The target was adenylate kinase from Candidatus Blackburnbacteria.

Target sequence: MIIFLMGTVGSGKSTQAGLLSQKLGAHHLNMGGLLREVADGNNEDAQTVKNLIEKGEFVSDELVTKLVKEYLEGKDKVVMEGFPRTLAQASESGIIPDQVVYINLPDDVSKKRLTARGRIDDTEETIAKRLAIYHKQTEPILEYYRSEGKLIEIDGNRTIPEVAQDIARQVALNV

Starting minibinder sequence: SEKEEILVVARDFIEGGRIRWERGESKGLQSLFSEEAFDNLESLLAEPEPSEQSLRVLTQQSNLIDDILEEEE

This is the structural model for those sequences.
Amino acid sequence: MIIFLMGTVGSGKSTQAGLLSQKLGAHHLNMGGLLREVADGNNEDAQTVKNLIEKGEFVSDELVTKLVKEYLEGKDKVVMEGFPRTLAQASESGIIPDQVVYINLPDDVSKKRLTARGRIDDTEETIAKRLAIYHKQTEPILEYYRSEGKLIEIDGNRTIPEVAQDIARQVALNV
Amino acid sequence: SEKEEILVVARDFIEGGRIRWERGESKGLQSLFSEEAFDNLESLLAEPEPSEQSLRVLTQQSNLIDDILEEEE
Repeated sequence: MIIFLMGTVGSGKSTQAGLLSQKLGAHHLNMGGLLREVADGNNEDAQTVKNLIEKGEFVSDELVTKLVKEYLEGKDKVVMEGFPRTLAQASESGIIPDQVVYINLPDDVSKKRLTARGRIDDTEETIAKRLAIYHKQTEPILEYYRSEGKLIEIDGNRTIPEVAQDIARQVALNV
Repeated sequence: SEKEEILVVARDFIEGGRIRWERGESKGLQSLFSEEAFDNLESLLAEPEPSEQSLRVLTQQSNLIDDILEEEE
């Protein structure tokens, strides 16, 4: 069972992926965690990826996909975040989810949450541009999974426990 | 333009990420990024006319920084 967890900027998608993984007894994969986990091992491809990142160089979709496929081998249940990031990764990688969960926030709610967070990188202009880029990159991915009948859309404008309960219920209904 | 939006967002994540990396405030950034990585990414940001390849690197690395920081919050 493979579940992709996606979410609007400021949606708390990492928190929700962790809660869903815990509830299902699933492995929780995110791209940062993948790279850290494999960097501690002897995987040649993972060391190549780590070296590229340490130099600020591009990592190919083929190499990222290979690492994700290797991670998925022998695992019964996985909740993934941070992949796919492009339509090509979604439609061409051969990594097929059972369900895709999208945690949706209205842009004004997302902006309020990011502004209240107060990170040095959360200026009003930057937040607006993040939302614009996020929608441009993400909408084709959502439409692809929607057309495949795999998309579960979740109202993220609720408390963490309320969102987590709804995700778990919707995933159970579509298994 | 989409190119200008990419550059504004990338600059924000890379510069903010470098500050956190320099201060030791993110274990994820410390384990995966180096001074060379930030120097190279800032060099791409400084290009007067960034290539499509430069934009792909900037987008990818900004997304990775964002993911690492979100996981840690």

All structures and changes in binding described here were predicted by computation, and none was observed experimentally.

The first variant was V9L+L41E. In binder helix 1, V9 lay against target K129, R130 and I133, while L41 in helix 3 rested on target G56. The variant ranked worse than the starting design, which remained the working design. L9 no longer reached K129, and E41 only grazed G56. The lost nonpolar contact at either site could have been responsible.

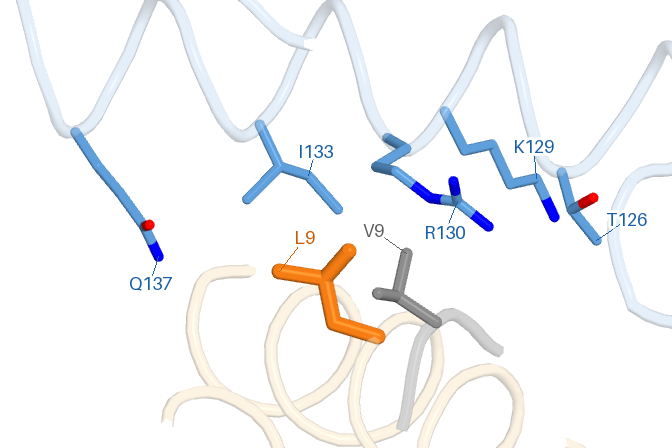
V9L near target K129, R130 and I133, with the old side chain in gray, the new one in orange and target residues in blue. Each close-up shows one of several predicted models, with close polar atoms joined by dashes; some don't hold up in repeat predictions, and the text doesn't count them.

E5A+F13L altered helix 1, where E5 touched target K129 and I133 and formed a salt bridge with K136, and F13 met target R130. This variant scored above the start and became the working design. A5 kept the contacts with K129 and I133, binder E2 took over the K136 salt bridge, and L13 lay against target D121. Smaller side chains may have let the helix sit more comfortably, although their contributions could not be separated.

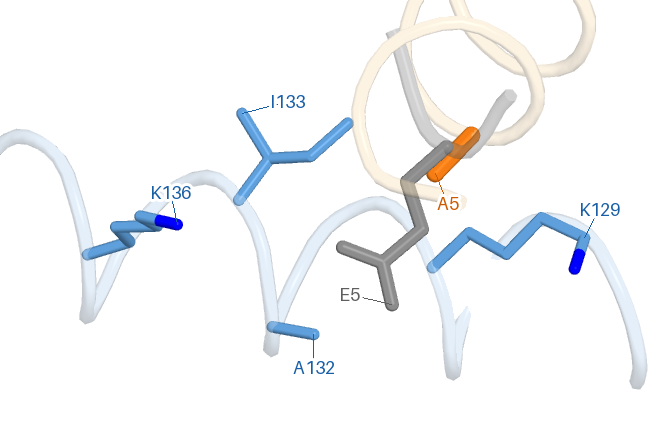
E5A beside target K129, I133 and K136.

In G16F+V57Y, aromatic rings replaced G16 in helix 1, which skimmed target I120, and V57 in helix 4, which touched the target loop at G56, E57 and F58. The pair was predicted to bind far worse. F16 reached target R119, I120 and D121, and Y57 hydrogen-bonded to the loop backbone, but binder L13 and I19 lost their contacts. The added bulk possibly displaced neighboring residues.

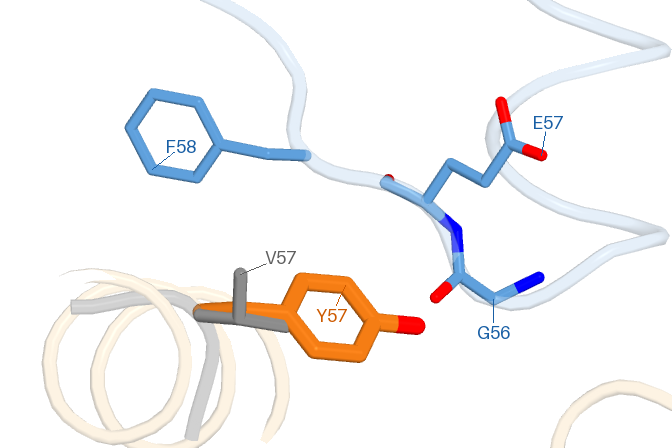
V57Y beside target G56, E57 and F58.

A37G+Q60I involved A37 in helix 3, which contacted target I53 and E54, and Q60 in helix 4, which lay against target F58 and V59 and hydrogen-bonded to the V59 backbone. It ranked far below the working design. G37 held only a backbone hydrogen bond with E54, and I60 touched only F58. Isoleucine cannot reproduce the hydrogen bond of a glutamine side chain, and glycine tends to weaken helices, so both were plausible causes.

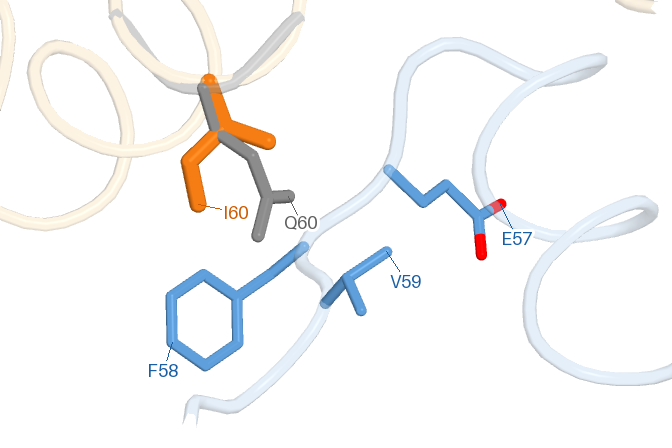
Q60I beside target E57, F58 and V59.

The next variant was E36M+R56K. Binder E36, in helix 3, sat against the like-charged target E54, and R56, in helix 4, against target F58. Predicted binding was essentially unchanged, and the working design was retained. M36 turned to target K55, while K56 preserved the F58 contact. Relieving the apparent repulsion brought no net benefit, perhaps because it had been weak.

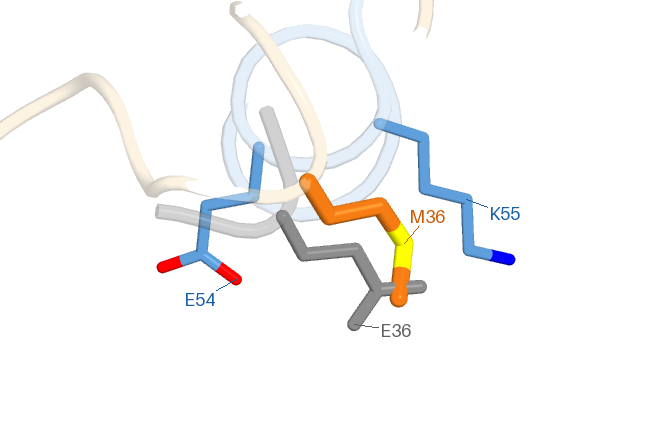
E36M beside target E54 and K55.

L13Q+F33R placed polar side chains at binder L13, which touched target D121, and at the binder loop residue F33, which rested on target I53. The replacements were predicted to destabilize the complex. Q13 left D121 and only brushed target R130, whereas R33 stayed on I53 and hydrogen-bonded to its backbone. That bond may not have compensated for the loss of hydrophobic surface.

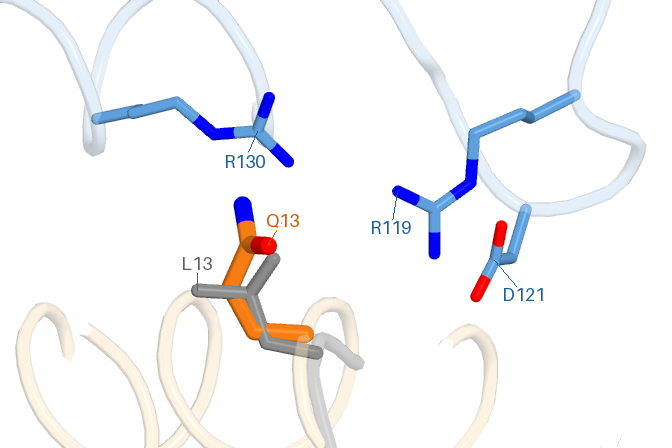
L13Q near target R119, D121 and R130.

E2I+E73Q removed a charge near each end of the binder. E2 had formed a salt bridge with target K136, and E73 had paired with target R117 and R119. The variant ranked about level with the working design and was not adopted. I2 still touched K136 and Q73 touched R117, without the ion pairs. Terminal salt bridges are often exposed and mobile, which could explain their apparent dispensability.

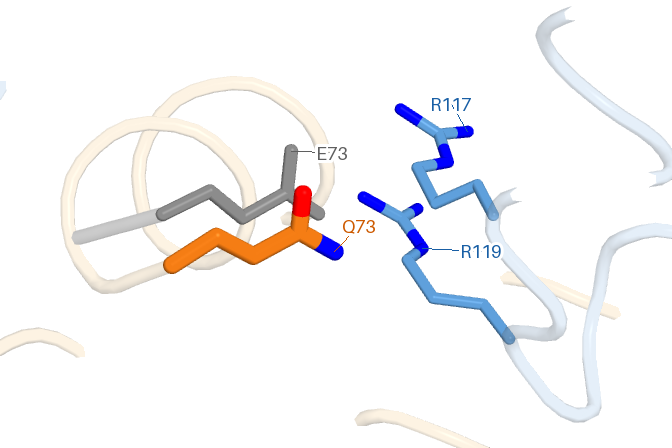
E73Q beside target R117 and R119.

L64K+E71K introduced two lysines into helix 4. L64 had contacted target L35, while E71 touched target N30, hydrogen-bonded to the G32 backbone and formed a salt bridge with R36. The variant scored far below the working design. K64 shifted to target I53, and K71 faced the positive charge of R36. A charge on a hydrophobic patch and an attraction turned into repulsion were both likely penalties.

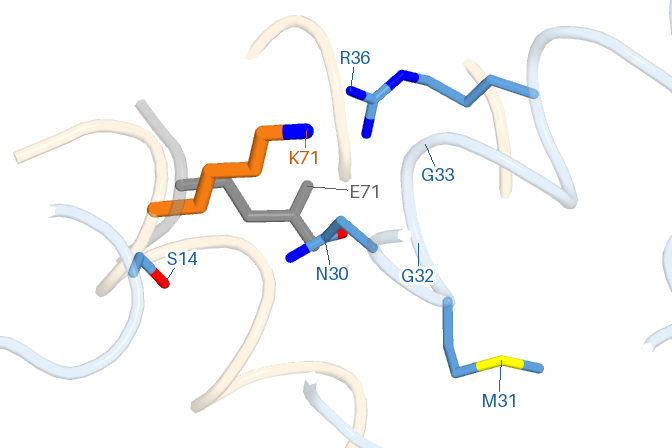
E71K near target N30, G32 and R36.

E36K+E70L changed binder E36, next to target E54, and E70 in helix 4, which formed a salt bridge with target K13. No appreciable change in binding was predicted, and neither replacement was kept. K36 lay against target K55, and L70 made only marginal contact with target R117 and R119. The K13 salt bridge seemed expendable, unless a gain at position 36 masked its loss.

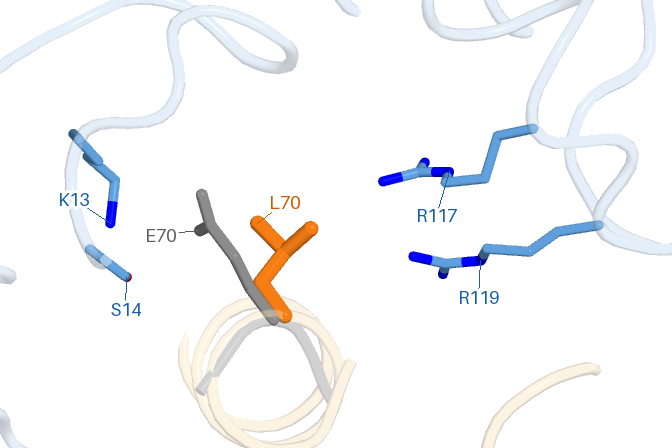
E70L near target K13, R117 and R119.

In S31G+D67E, the original residues were S31 in helix 2, touching target R36, and D67 in helix 4, paired with target R85. This combination ranked worse. G31 lost R36 and merely approached target K50, while E67 maintained the salt bridge. Glycine may have loosened helix 2, or the longer acid may have fitted less well.

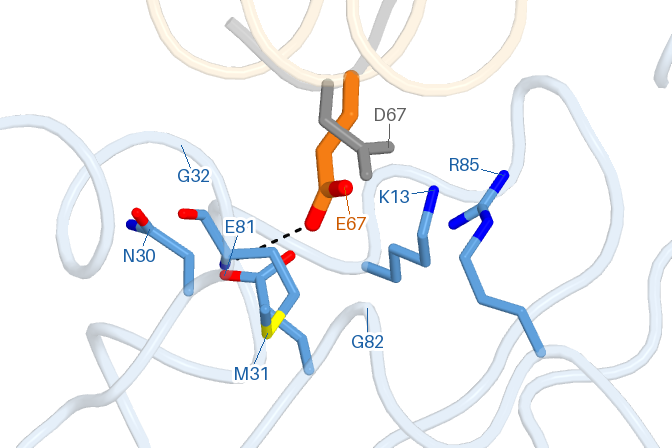
D67E near target M31 and R85.

Q61F+L64F placed two phenylalanines one turn apart on helix 4. Q61 had only skirted target I53, E57 and V59, and L64 touched target L35. The variant was predicted to bind far better and became the working design. F61 settled against target I53, G56 and E57, and F64 spanned L35, I53 and V59. Binder L32 also gained target V38 and A39, and binder I6 reached target I133. The rings probably filled a hydrophobic surface that the earlier side chains had covered poorly.

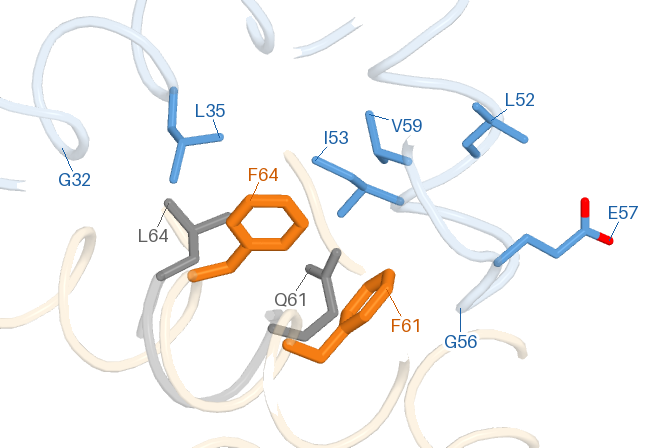
Q61F+L64F beside target L35, I53, G56, E57 and V59.

A37N+Q60M was made on this new background. Binder A37 touched target E54 and shared a backbone hydrogen bond with it, and Q60 still lay against target F58 and V59, bonding to the latter's backbone. The variant ranked far worse. Its placement on the target could not be predicted reliably, so no contacts were available to explain the result. Methionine, like isoleucine, lacks the glutamine amide, but position 37 had again changed as well.

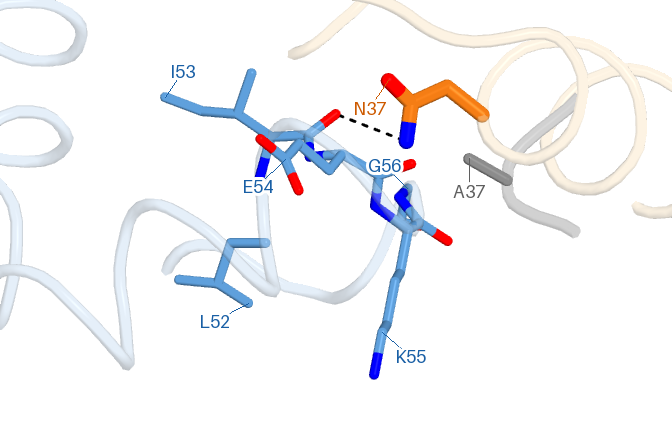
A37N near target I53, E54 and K55.

R56F+I68W altered helix 4 at R56, which contacted target F58, and I68, which contacted target L35. The pair was predicted to destabilize the complex greatly. F56 remained on F58 and W68 extended to target G32, but binder E71 lost its close contact with target R36, and L32 lost target V38. Tryptophan may have crowded this area, although a cost from removing the arginine could not be excluded.

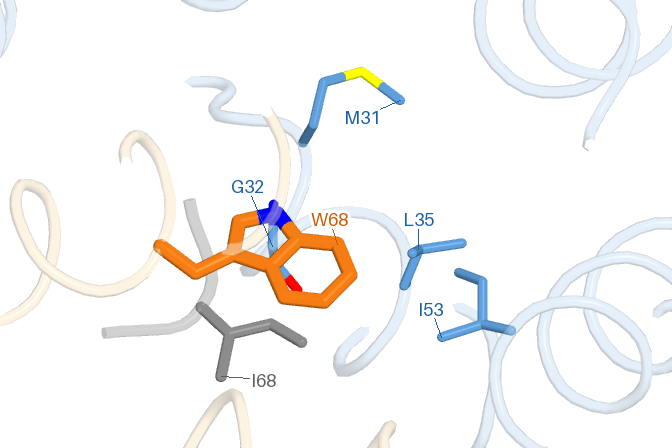
I68W beside target G32 and L35.

E36D+F64I shortened binder E36, now touching target K55, and F64, which bridged target L35, I53 and V59. It scored below the working design. D36 made only glancing contact with target E54 and K55, as did I64 with L35. Because position 36 had tolerated other replacements, the lost aromatic ring was the likelier cause.

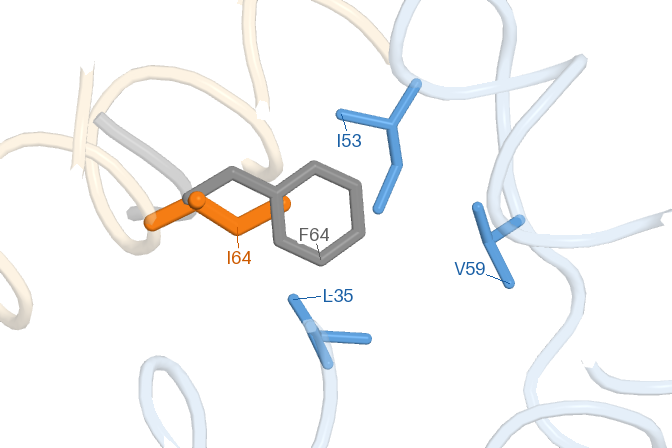
F64I near target L35, I53 and V59.

T59S+N63Q made two conservative changes in helix 4, where T59 grazed target Q137 and N63 hydrogen-bonded to target R85. Binding was predicted to be worse. S59 had no persistent target contact, and Q63 touched R85 without the hydrogen bond. The longer side chain may have misplaced the amide, though the effect of T59S was not isolated.

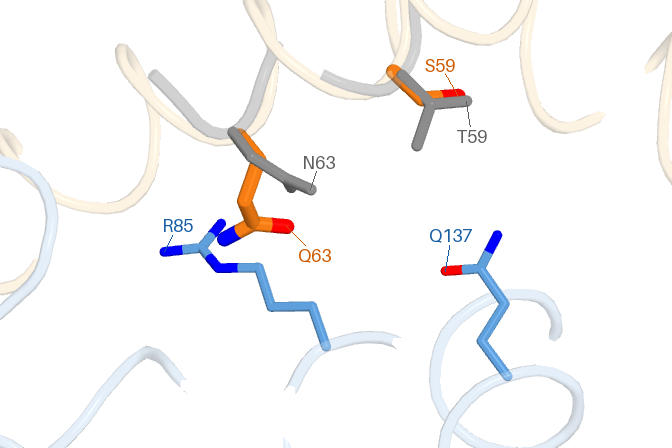
T59S+N63Q near target R85 and Q137.

In D12L+I68K, the helix 1 residue D12 had touched target D121 and hydrogen-bonded to T126, and binder I68 had rested on target L35. The variant ranked worse. L12 retained only nonpolar contact with T126. K68 stayed on L35 and bonded to the target G32 backbone, but brought its charge near target R36. The missing T126 hydrogen bond and the new repulsion could each have contributed.

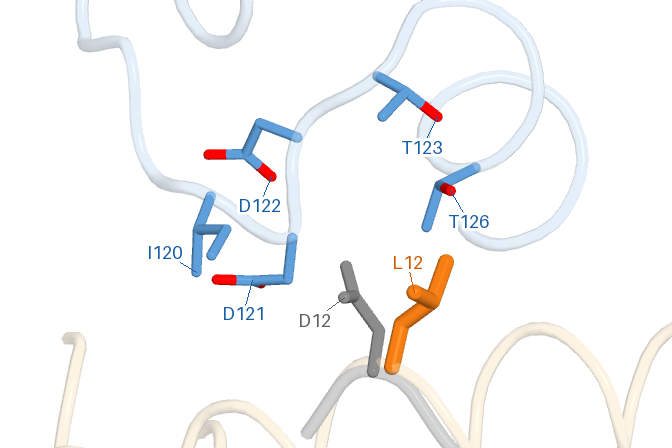
D12L near target D121 and T126.

Q60E+F64L changed binder Q60, the partner of target F58 and V59, and returned F64, which covered target L35, I53 and V59, to leucine. It scored far below the working design. E60 lost the V59 backbone hydrogen bond and lay near the like-charged target D61, while L64 reached only L35. Both changes probably weakened the hold on the region around V59.

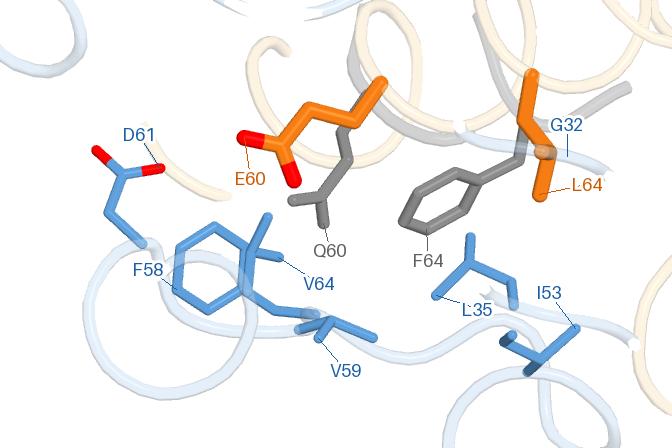
Q60E+F64L near target L35, I53, F58, V59 and D61.

The best design overall carried E5A+F13L+Q61F+L64F. It ranked far above the start, and its interface was predicted with confidence.

Final sequence: SEKEAILVVARDLIEGGRIRWERGESKGLQSLFSEEAFDNLESLLAEPEPSEQSLRVLTQFSNFIDDILEEEE

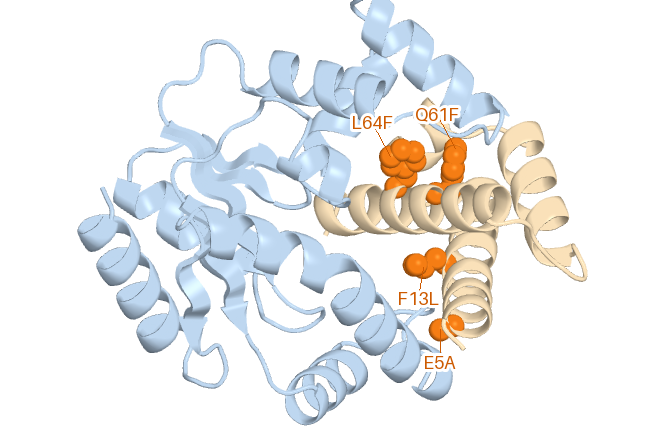
The final complex, with the target in pale blue, the binder in pale orange and side chains that differ from the start as orange spheres.

The predictions favored, above all, hydrophobic coverage of target L35, I53 and V59, with phenylalanines at binder positions 61 and 64, flanked by L32, F33 and I68. Around this patch they favored short or precisely placed side chains: A37 against target E54, Q60 bonding to the target V59 backbone, N63 and D67 at target R85, and an acid at position 71 facing target R36. On helix 1, the preferred combination was small nonpolar A5 and V9 at target K129 and I133, leucine at 13, and D12 bonding to target T126. Binder position 36 and the acids at 2, 70 and 73 appeared more tolerant.

The predictions argued against lysine at binder positions 64, 68 and 71, smaller side chains at 64, any tested substitute for Q60, and aromatic bulk at 16, 56, 57 and 68. Since every variant carried two replacements, these preferences are inferences from pairs and are less certain for any single position.